Nanobody edits against a Calditrichota Hpt domain

The target was an Hpt domain-containing protein from Calditrichota, possibly a single domain of it: MHDTIIDQQELMERIGGDMELLEELLELFEEDYPELLASIQHAIEIQDGESLKRSAHTLKGAVGNFAALKAHALAFELEKKGEAGDFSDASTLLTQLESAIHEFKDALKALAPSV

The starting binder was a nanobody (VHH): QVQLVESGGGLVQAGGSLRLSCAASGFTFSRARMAWYRQAPGKEREWVAAIRSSGSRTRYADSVKGRFTISRDNAKNTVYLQMNSLKPEDTAVYYCNVLTMSEDGQYQQYWGQGTQVTVSA

Predicted structure:
Amino acid sequence: MHDTIIDQQELMERIGGDMELLEELLELFEEDYPELLASIQHAIEIQDGESLKRSAHTLKGAVGNFAALKAHALAFELEKKGEAGDFSDASTLLTQLESAIHEFKDALKALAPSV
Amino acid sequence: QVQLVESGGGLVQAGGSLRLSCAASGFTFSRARMAWYRQAPGKEREWVAAIRSSGSRTRYADSVKGRFTISRDNAKNTVYLQMNSLKPEDTAVYYCNVLTMSEDGQYQQYWGQGTQVTVSA
Repeated sequence: MHDTIIDQQELMERIGGDMELLEELLELFEEDYPELLASIQHAIEIQDGESLKRSAHTLKGAVGNFAALKAHALAFELEKKGEAGDFSDASTLLTQLESAIHEFKDALKALAPSV
Repeated sequence: QVQLVESGGGLVQAGGSLRLSCAASGFTFSRARMAWYRQAPGKEREWVAAIRSSGSRTRYADSVKGRFTISRDNAKNTVYLQMNSLKPEDTAVYYCNVLTMSEDGQYQQYWGQGTQVTVSA
């Protein structure tokens, strides 16, 4: 299990040290992630494994752009549950994922105060 | 494959206006952040304006604020840059830029080939 909020070395490699790009990526993520979280929540509510898998997969990639290892691992757990049709603990994982997303966003703002 | 094709550049006198267009294909335009950059001879490419995927928020570089307007038409897969009160300092190649998310969640950046804007004194 990854407790690392952001791997800063990996993040800088991904963005090539371009802090302007990081700001643009974070803005785009802010627009995108609420719908992805809502899709995951809905898939859990109606127990739709395929929708859970797809939405979690997309959110996993989205947080991965920031090397957000903790959020990435939580999204991966939800993706695996969707693949298996296993909804046990899915709501708890989603709550943890929401918290991890707030944690890494706060960490990014600390790295790039102009964000 | 992603394609961005700019048009509308040309020669204009200072104080004049031009409207740039960027026709886009090969990605989900309605979910993409579109932007304009420019590059003057001998200078680094600089950001000019950006518009969010929904069109709800626009941002501008200080040097163009109040003179340029970015807009998008999602039905036509096109982004525009209306350039008013043009100055010789606006002379540059203008590039359309997209930042979009794939189905796997990966953010990807693509560039057009550019259109020349020349503003004479």

Numbering is sequential along each chain, with no antibody scheme. All structures and binding outcomes here were computed, and none has experimental support.

The site lay on the target's helices, where acidic E24, E27, E31, D32 and E35 flanked hydrophobic L21, L25, L28 and F29, beside a stretch from H57 to F66. Binder R31 and R33 in CDR1 and R52 and R59 in CDR2 formed salt bridges to target E35, E24, E31 and E27, respectively. In CDR3, binder L99 and Y107 covered target L25 and L28, while positions 103 to 105 made hydrogen bonds along the neighbouring stretch. Each trial edited the best design so far, called the template, and was compared with it.

Trial 1 made R33T+D104L+Q109D, and predicted binding went down. Binder T33 rested against target L28 but could not reproduce the arginine's salt bridge to E24. In CDR3, binder L104 let go of target H57, and position 109 lost a faint contact with L21. The pose shifted, bringing binder W47 against target D18 and L21 and breaking the backbone hydrogen bonds of binder G105. No single edit could be blamed.

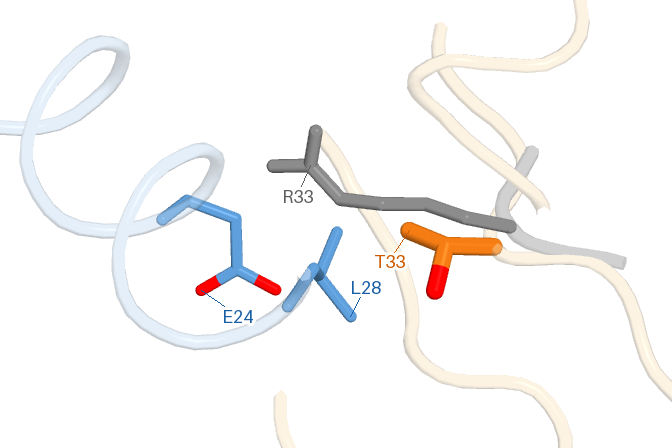
R33T near target E24 and L28, with the old binder laid onto the new pose; close-ups show old side chains gray, new ones orange and target residues blue. The close-ups each come from a single predicted structure, whose polar contacts are dashed; the text goes by what most predictions agree on, which may be fewer bonds.

In trial 2, G105P seemed to hurt modelled binding badly. The binder's glycine had made backbone hydrogen bonds to target A62 and N65, and with proline no reliable pose emerged. Proline lacks an amide hydrogen and restricts the backbone, so it probably could not follow the loop's close approach to the helix.

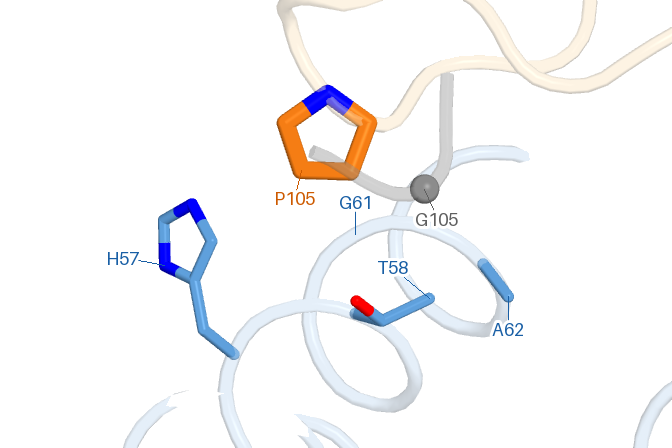
G105P with target H57, T58, G61 and A62.

Trial 3 compared R59H with the template, and its predicted binding was judged equivalent. The shorter, mostly uncharged histidine only grazed target E27, where arginine had formed a salt bridge, and binder R33 lost its packing against target E24. That bridge apparently contributed little, and the template stayed.

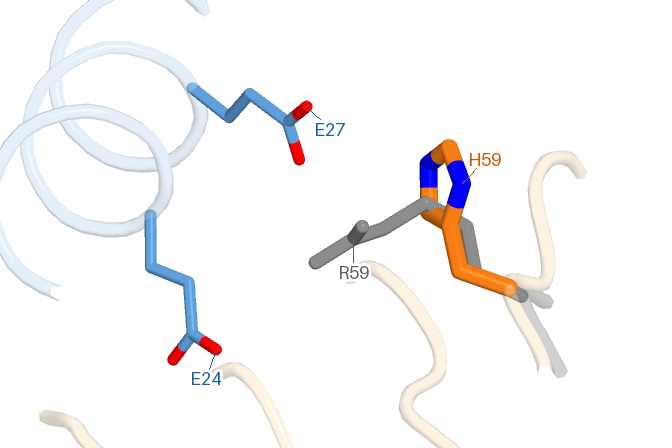
R59H with target E24 and E27.

Trial 4, R31K+R52K+D104E+Y107L, was expected to keep the template's affinity. The binder's lysines lost the salt bridges to target E35 and E31, though K52 lay against E27. Binder E104 touched target H57 without the hydrogen bond. Binder L107 retained target L25 and N65 but gave up L28, F29 and the tyrosine's hydrogen bonds to F29 and D32. The contacts did not explain why so much loss was tolerated, and the edits were not kept.

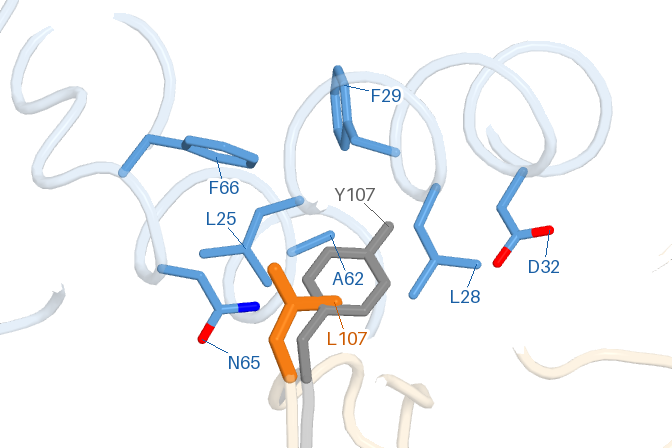
Y107L with target L25, L28, F29, D32, A62, N65 and F66.

In trial 5, R31M+R52A+G105D made a far looser predicted binder, with no dependable pose. It removed the positive charges facing target E35 and E31 and put a carboxylate where the binder's glycine had approached target A62. Lost attraction to the acidic surface, crowding at the helix, or both could have been responsible.

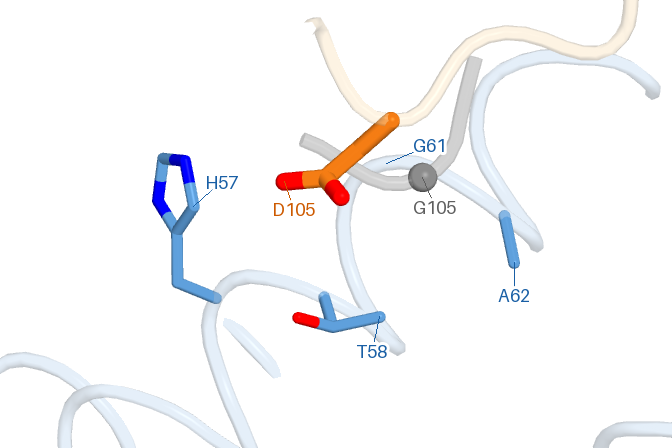
G105D with target H57, T58, G61 and A62.

Trial 6 made G105Q, and computed binding moved downward. The glutamine reached target H57 and T58 and hydrogen-bonded to T58, but the glycine's backbone bonds to A62 and N65 vanished. Binder E103 and D104 also lost their hydrogen bonds, and M101 left target D32. Together with the proline and aspartate variants, this suggested that the loop sat best with no side chain at 105.

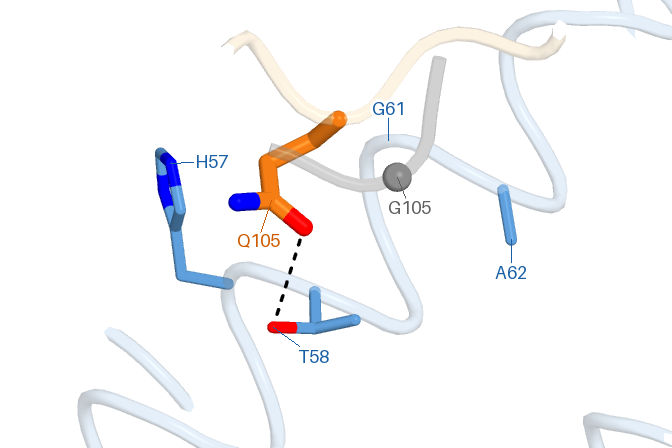
G105Q with target H57, T58, G61 and A62.

In trial 7, L99Y seemed not to matter for predicted binding. Like leucine, the binder's tyrosine covered target L25 and L28, and it exchanged E24 for L21. Binder R33 and M101 gained contacts with target L28 and L36, but G105 and Y107 each lost a backbone hydrogen bond. The larger ring may have added packing at the expense of the loop's seating, and it was not adopted.

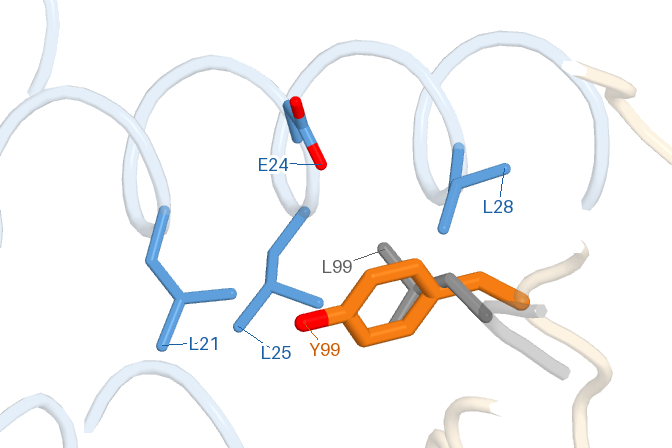
L99Y with target L21, E24, L25 and L28.

Trial 8 set M101L+D104H+Q106D against the template, and its modelled binding was judged worse. Binder L101 still lay against target D32, H104 still hydrogen-bonded to target H57, and position 106 remained marginal. Binder L99 slipped off target E24 while R33 gained L28. These small changes did not account for the decline, although the charge changes at 104 and 106 might have contributed.

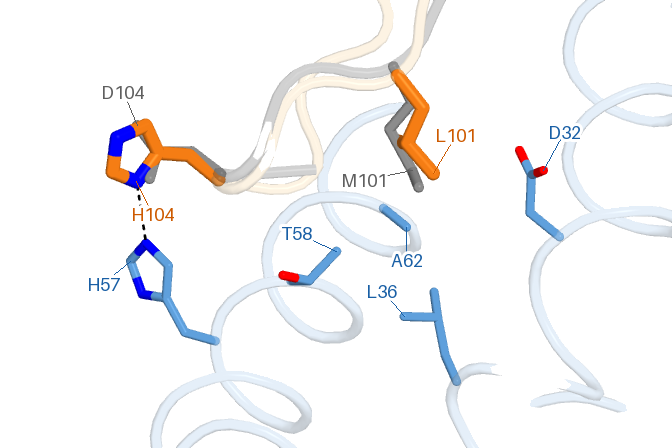
D104H and M101L with target D32, L36, H57, T58 and A62.

Trial 9, L99I, was expected to gain affinity, and it became the template. The binder's isoleucine kept target L25 and L28 and dropped the contact with E24. Since nothing new was touched, the explanation remained uncertain. Branching near the backbone may have fitted the hydrophobic patch more neatly than leucine, without the disturbance that accompanied tyrosine.

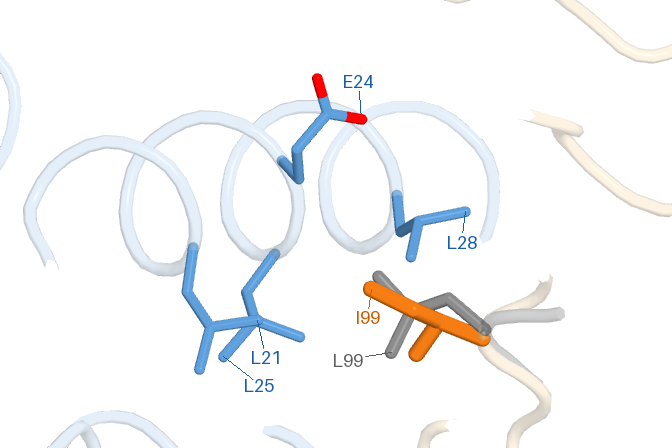
L99I with target L21, E24, L25 and L28.

In trial 10, Q106L left the binder neither tighter nor looser in the prediction. The glutamine had only skimmed target G61 and N65, whereas leucine settled against G61, where the absence of a side chain leaves the helix open. Binder R52 meanwhile lost its salt bridge to target E31, perhaps cancelling any benefit. The template was unchanged.

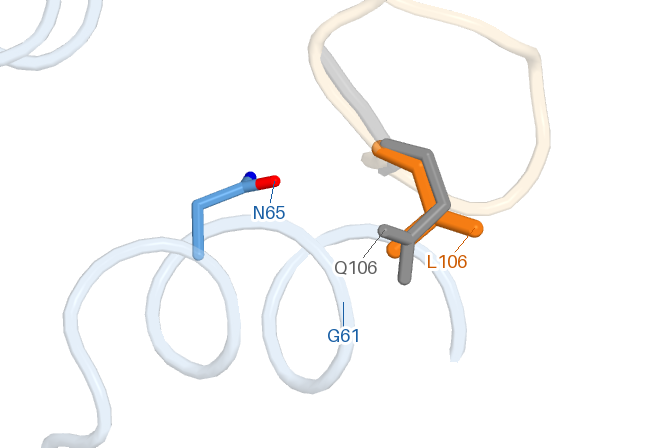
Q106L with target G61 and N65.

Trial 11 made I99L+M101Y+D104T, and the predicted direction of binding was downward. Binder L99 touched target L21, E24 and L25, Y101 lay on L28 instead of D32, and T104 lost the hydrogen bond to H57. Despite new polar contacts from binder R31 and S53, Y107 lost target L28 and its hydrogen bonds to F29 and D32. The new tyrosine may have displaced it, but reversing the favorable isoleucine edit probably cost something too.

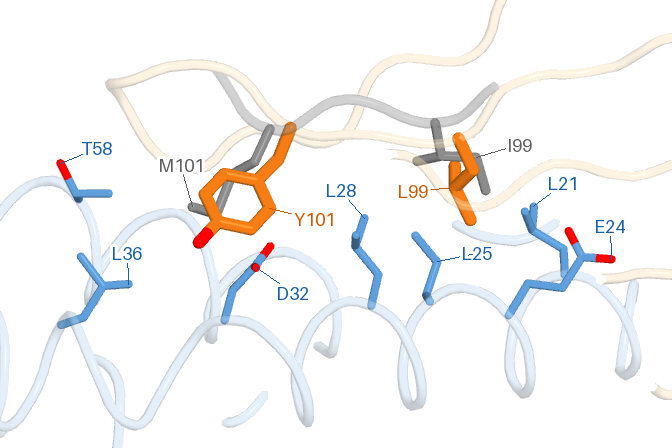
M101Y and I99L with target L21, E24, L25, L28, D32, L36 and T58.

In trial 12, I99F+Q106S+Y107L appeared to damage computed binding severely, leaving no trustworthy pose. Both binder residues covering target L25 and L28 had changed, along with the lightly engaged 106. An aromatic at 99 and leucine at 107 had each been tolerated in earlier variants, so altering both together may have been the problem, though the serine could not be excluded.

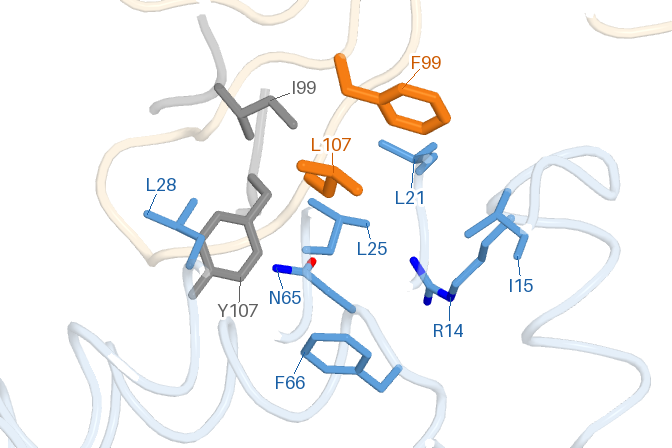
Y107L and I99F with target R14, I15, L21, L25, L28, N65 and F66.

Trial 13 compared E103R with the template, and modelled binding came out equivalent. Binder position 103 hydrogen-bonded to target T58 through its backbone both before and after, which probably explained why reversing the charge mattered so little. The edit was not carried forward.

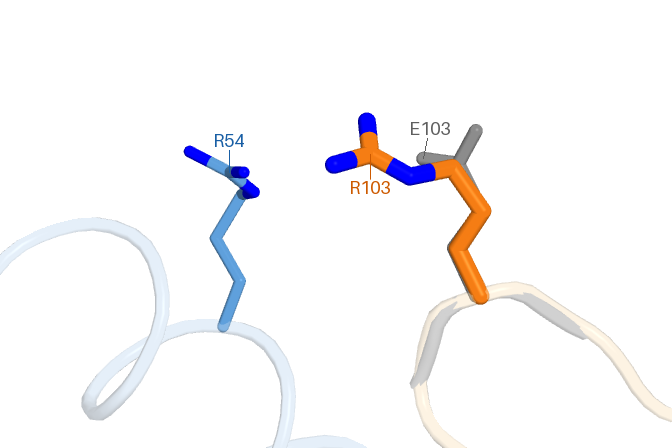
E103R with the target's R54.

Trial 14, R57Y, was predicted to keep the template's affinity. This CDR2 position of the binder only brushed target E27 with either side chain. There was apparently little interaction to lose, and the ring added none, so arginine stayed.

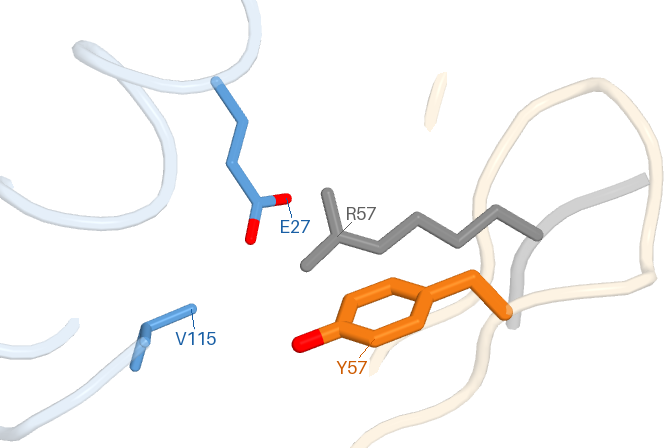
R57Y with target E27 and V115.

In trial 15, S102V+E103Q+D104Q made a looser binder by prediction. Binder positions 102 and 103 both left target T58, Q104 touched H57 without hydrogen-bonding, and Y107 lost target F66. Since 103 had tolerated arginine, a change in loop shape from valine or the loss of the acid at 104 seemed likelier causes, but neither was isolated.

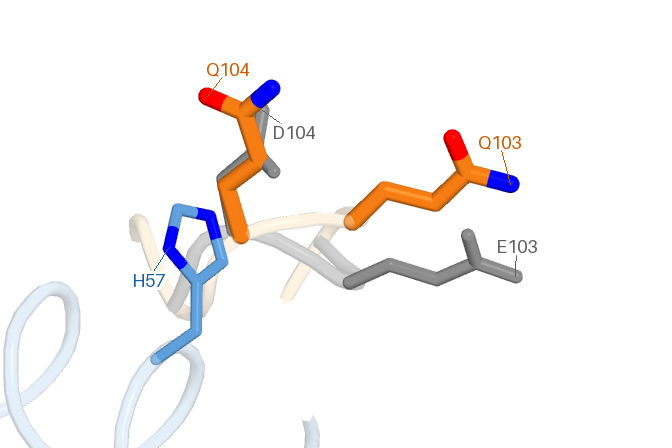
D104Q and E103Q with target H57.

Trial 16 made R52I+S54R+G55K+Q106L, and predicted binding went up. Binder I52 traded the salt bridge to target E31 for packing against E24, E27 and L28. Binder R54, at a previously idle position, took over that bridge and added a backbone hydrogen bond, while K55 hovered near E31. Binder S53 also engaged target E31, R31 gained a bridge to D32, and L106 lay against G61. Because Q106L alone had been neutral, the CDR2 edits probably mattered most, covering nonpolar surface while still pairing with the acid. All four entered the template.

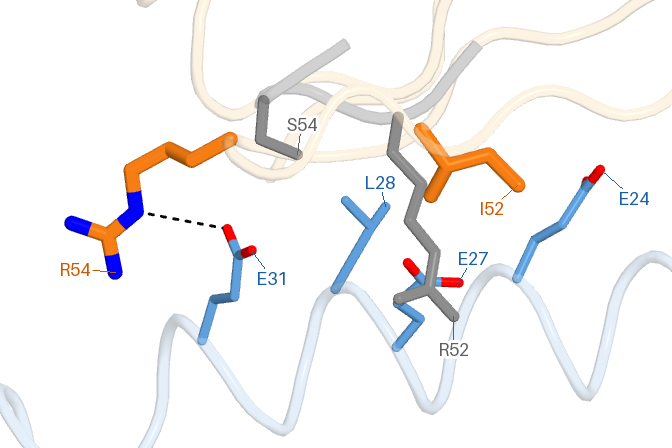
R52I and S54R with target E24, E27, L28 and E31, the old binder laid onto the new pose.

In trial 17, T28D+S53G+S56G seemed to help modelled binding, and the edits were kept. Binder positions 28, in CDR1, and 56 made no lasting target contact before or after. Binder G53 gave up the serine's hydrogen bond and packing with target E31, but K55 gained a backbone hydrogen bond to that residue, while Y107 lost packing against target F29. The contacts alone did not explain the gain; the glycines may have let CDR2 turn more comfortably against the helix.

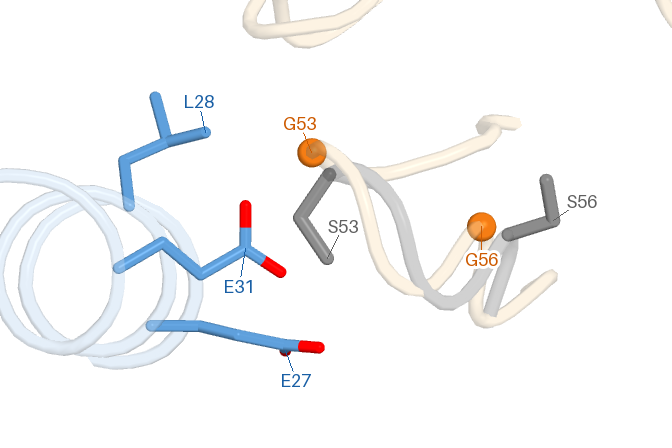
S53G and S56G with target E27, L28 and E31.

That design was the best overall, with a confidently modelled interface and far better predicted binding than the start. It carried T28D+R52I+S53G+S54R+G55K+S56G+L99I+Q106L, and its sequence was: QVQLVESGGGLVQAGGSLRLSCAASGFDFSRARMAWYRQAPGKEREWVAAIIGRKGRTRYADSVKGRFTISRDNAKNTVYLQMNSLKPEDTAVYYCNVITMSEDGLYQQYWGQGTQVTVSA

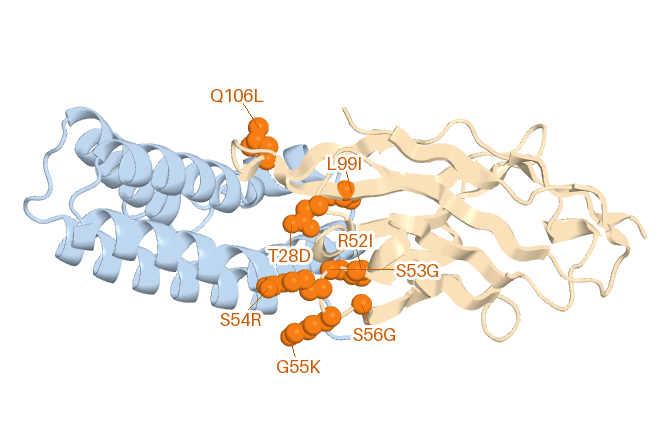
The whole final complex, with the target pale blue, the binder pale orange and side chains that differ from the start as orange spheres.

The predictions favored hydrophobic cover for target L25 and L28, surrounded by positive charge. Isoleucine at binder 99 was the only gain traced to a single edit. Binder I52 extended the cover, and Y107 combined packing with hydrogen bonds to target F29, D32 and N65, although leucine replaced it without predicted loss in one combination. Around them, binder R31 paired with target D32 and E35, R33 with E24, and R54 with E31 and E35. Binder R57 and R59 also ended in salt bridges, but both had been replaceable in earlier templates.

Along the target's H57 to N65 stretch, the predictions favored a close backbone approach, with glycine at binder 105 as the clearest requirement. An acid at binder 104 looked the safer choice, since every variant without one fared worse, though always alongside other edits. Binder 103 and 106 were more permissive. The changes to avoid were a side chain at 105 and, less certainly, replacing 99 and 107 together or stripping positive charge from the loops facing the target's acidic helix.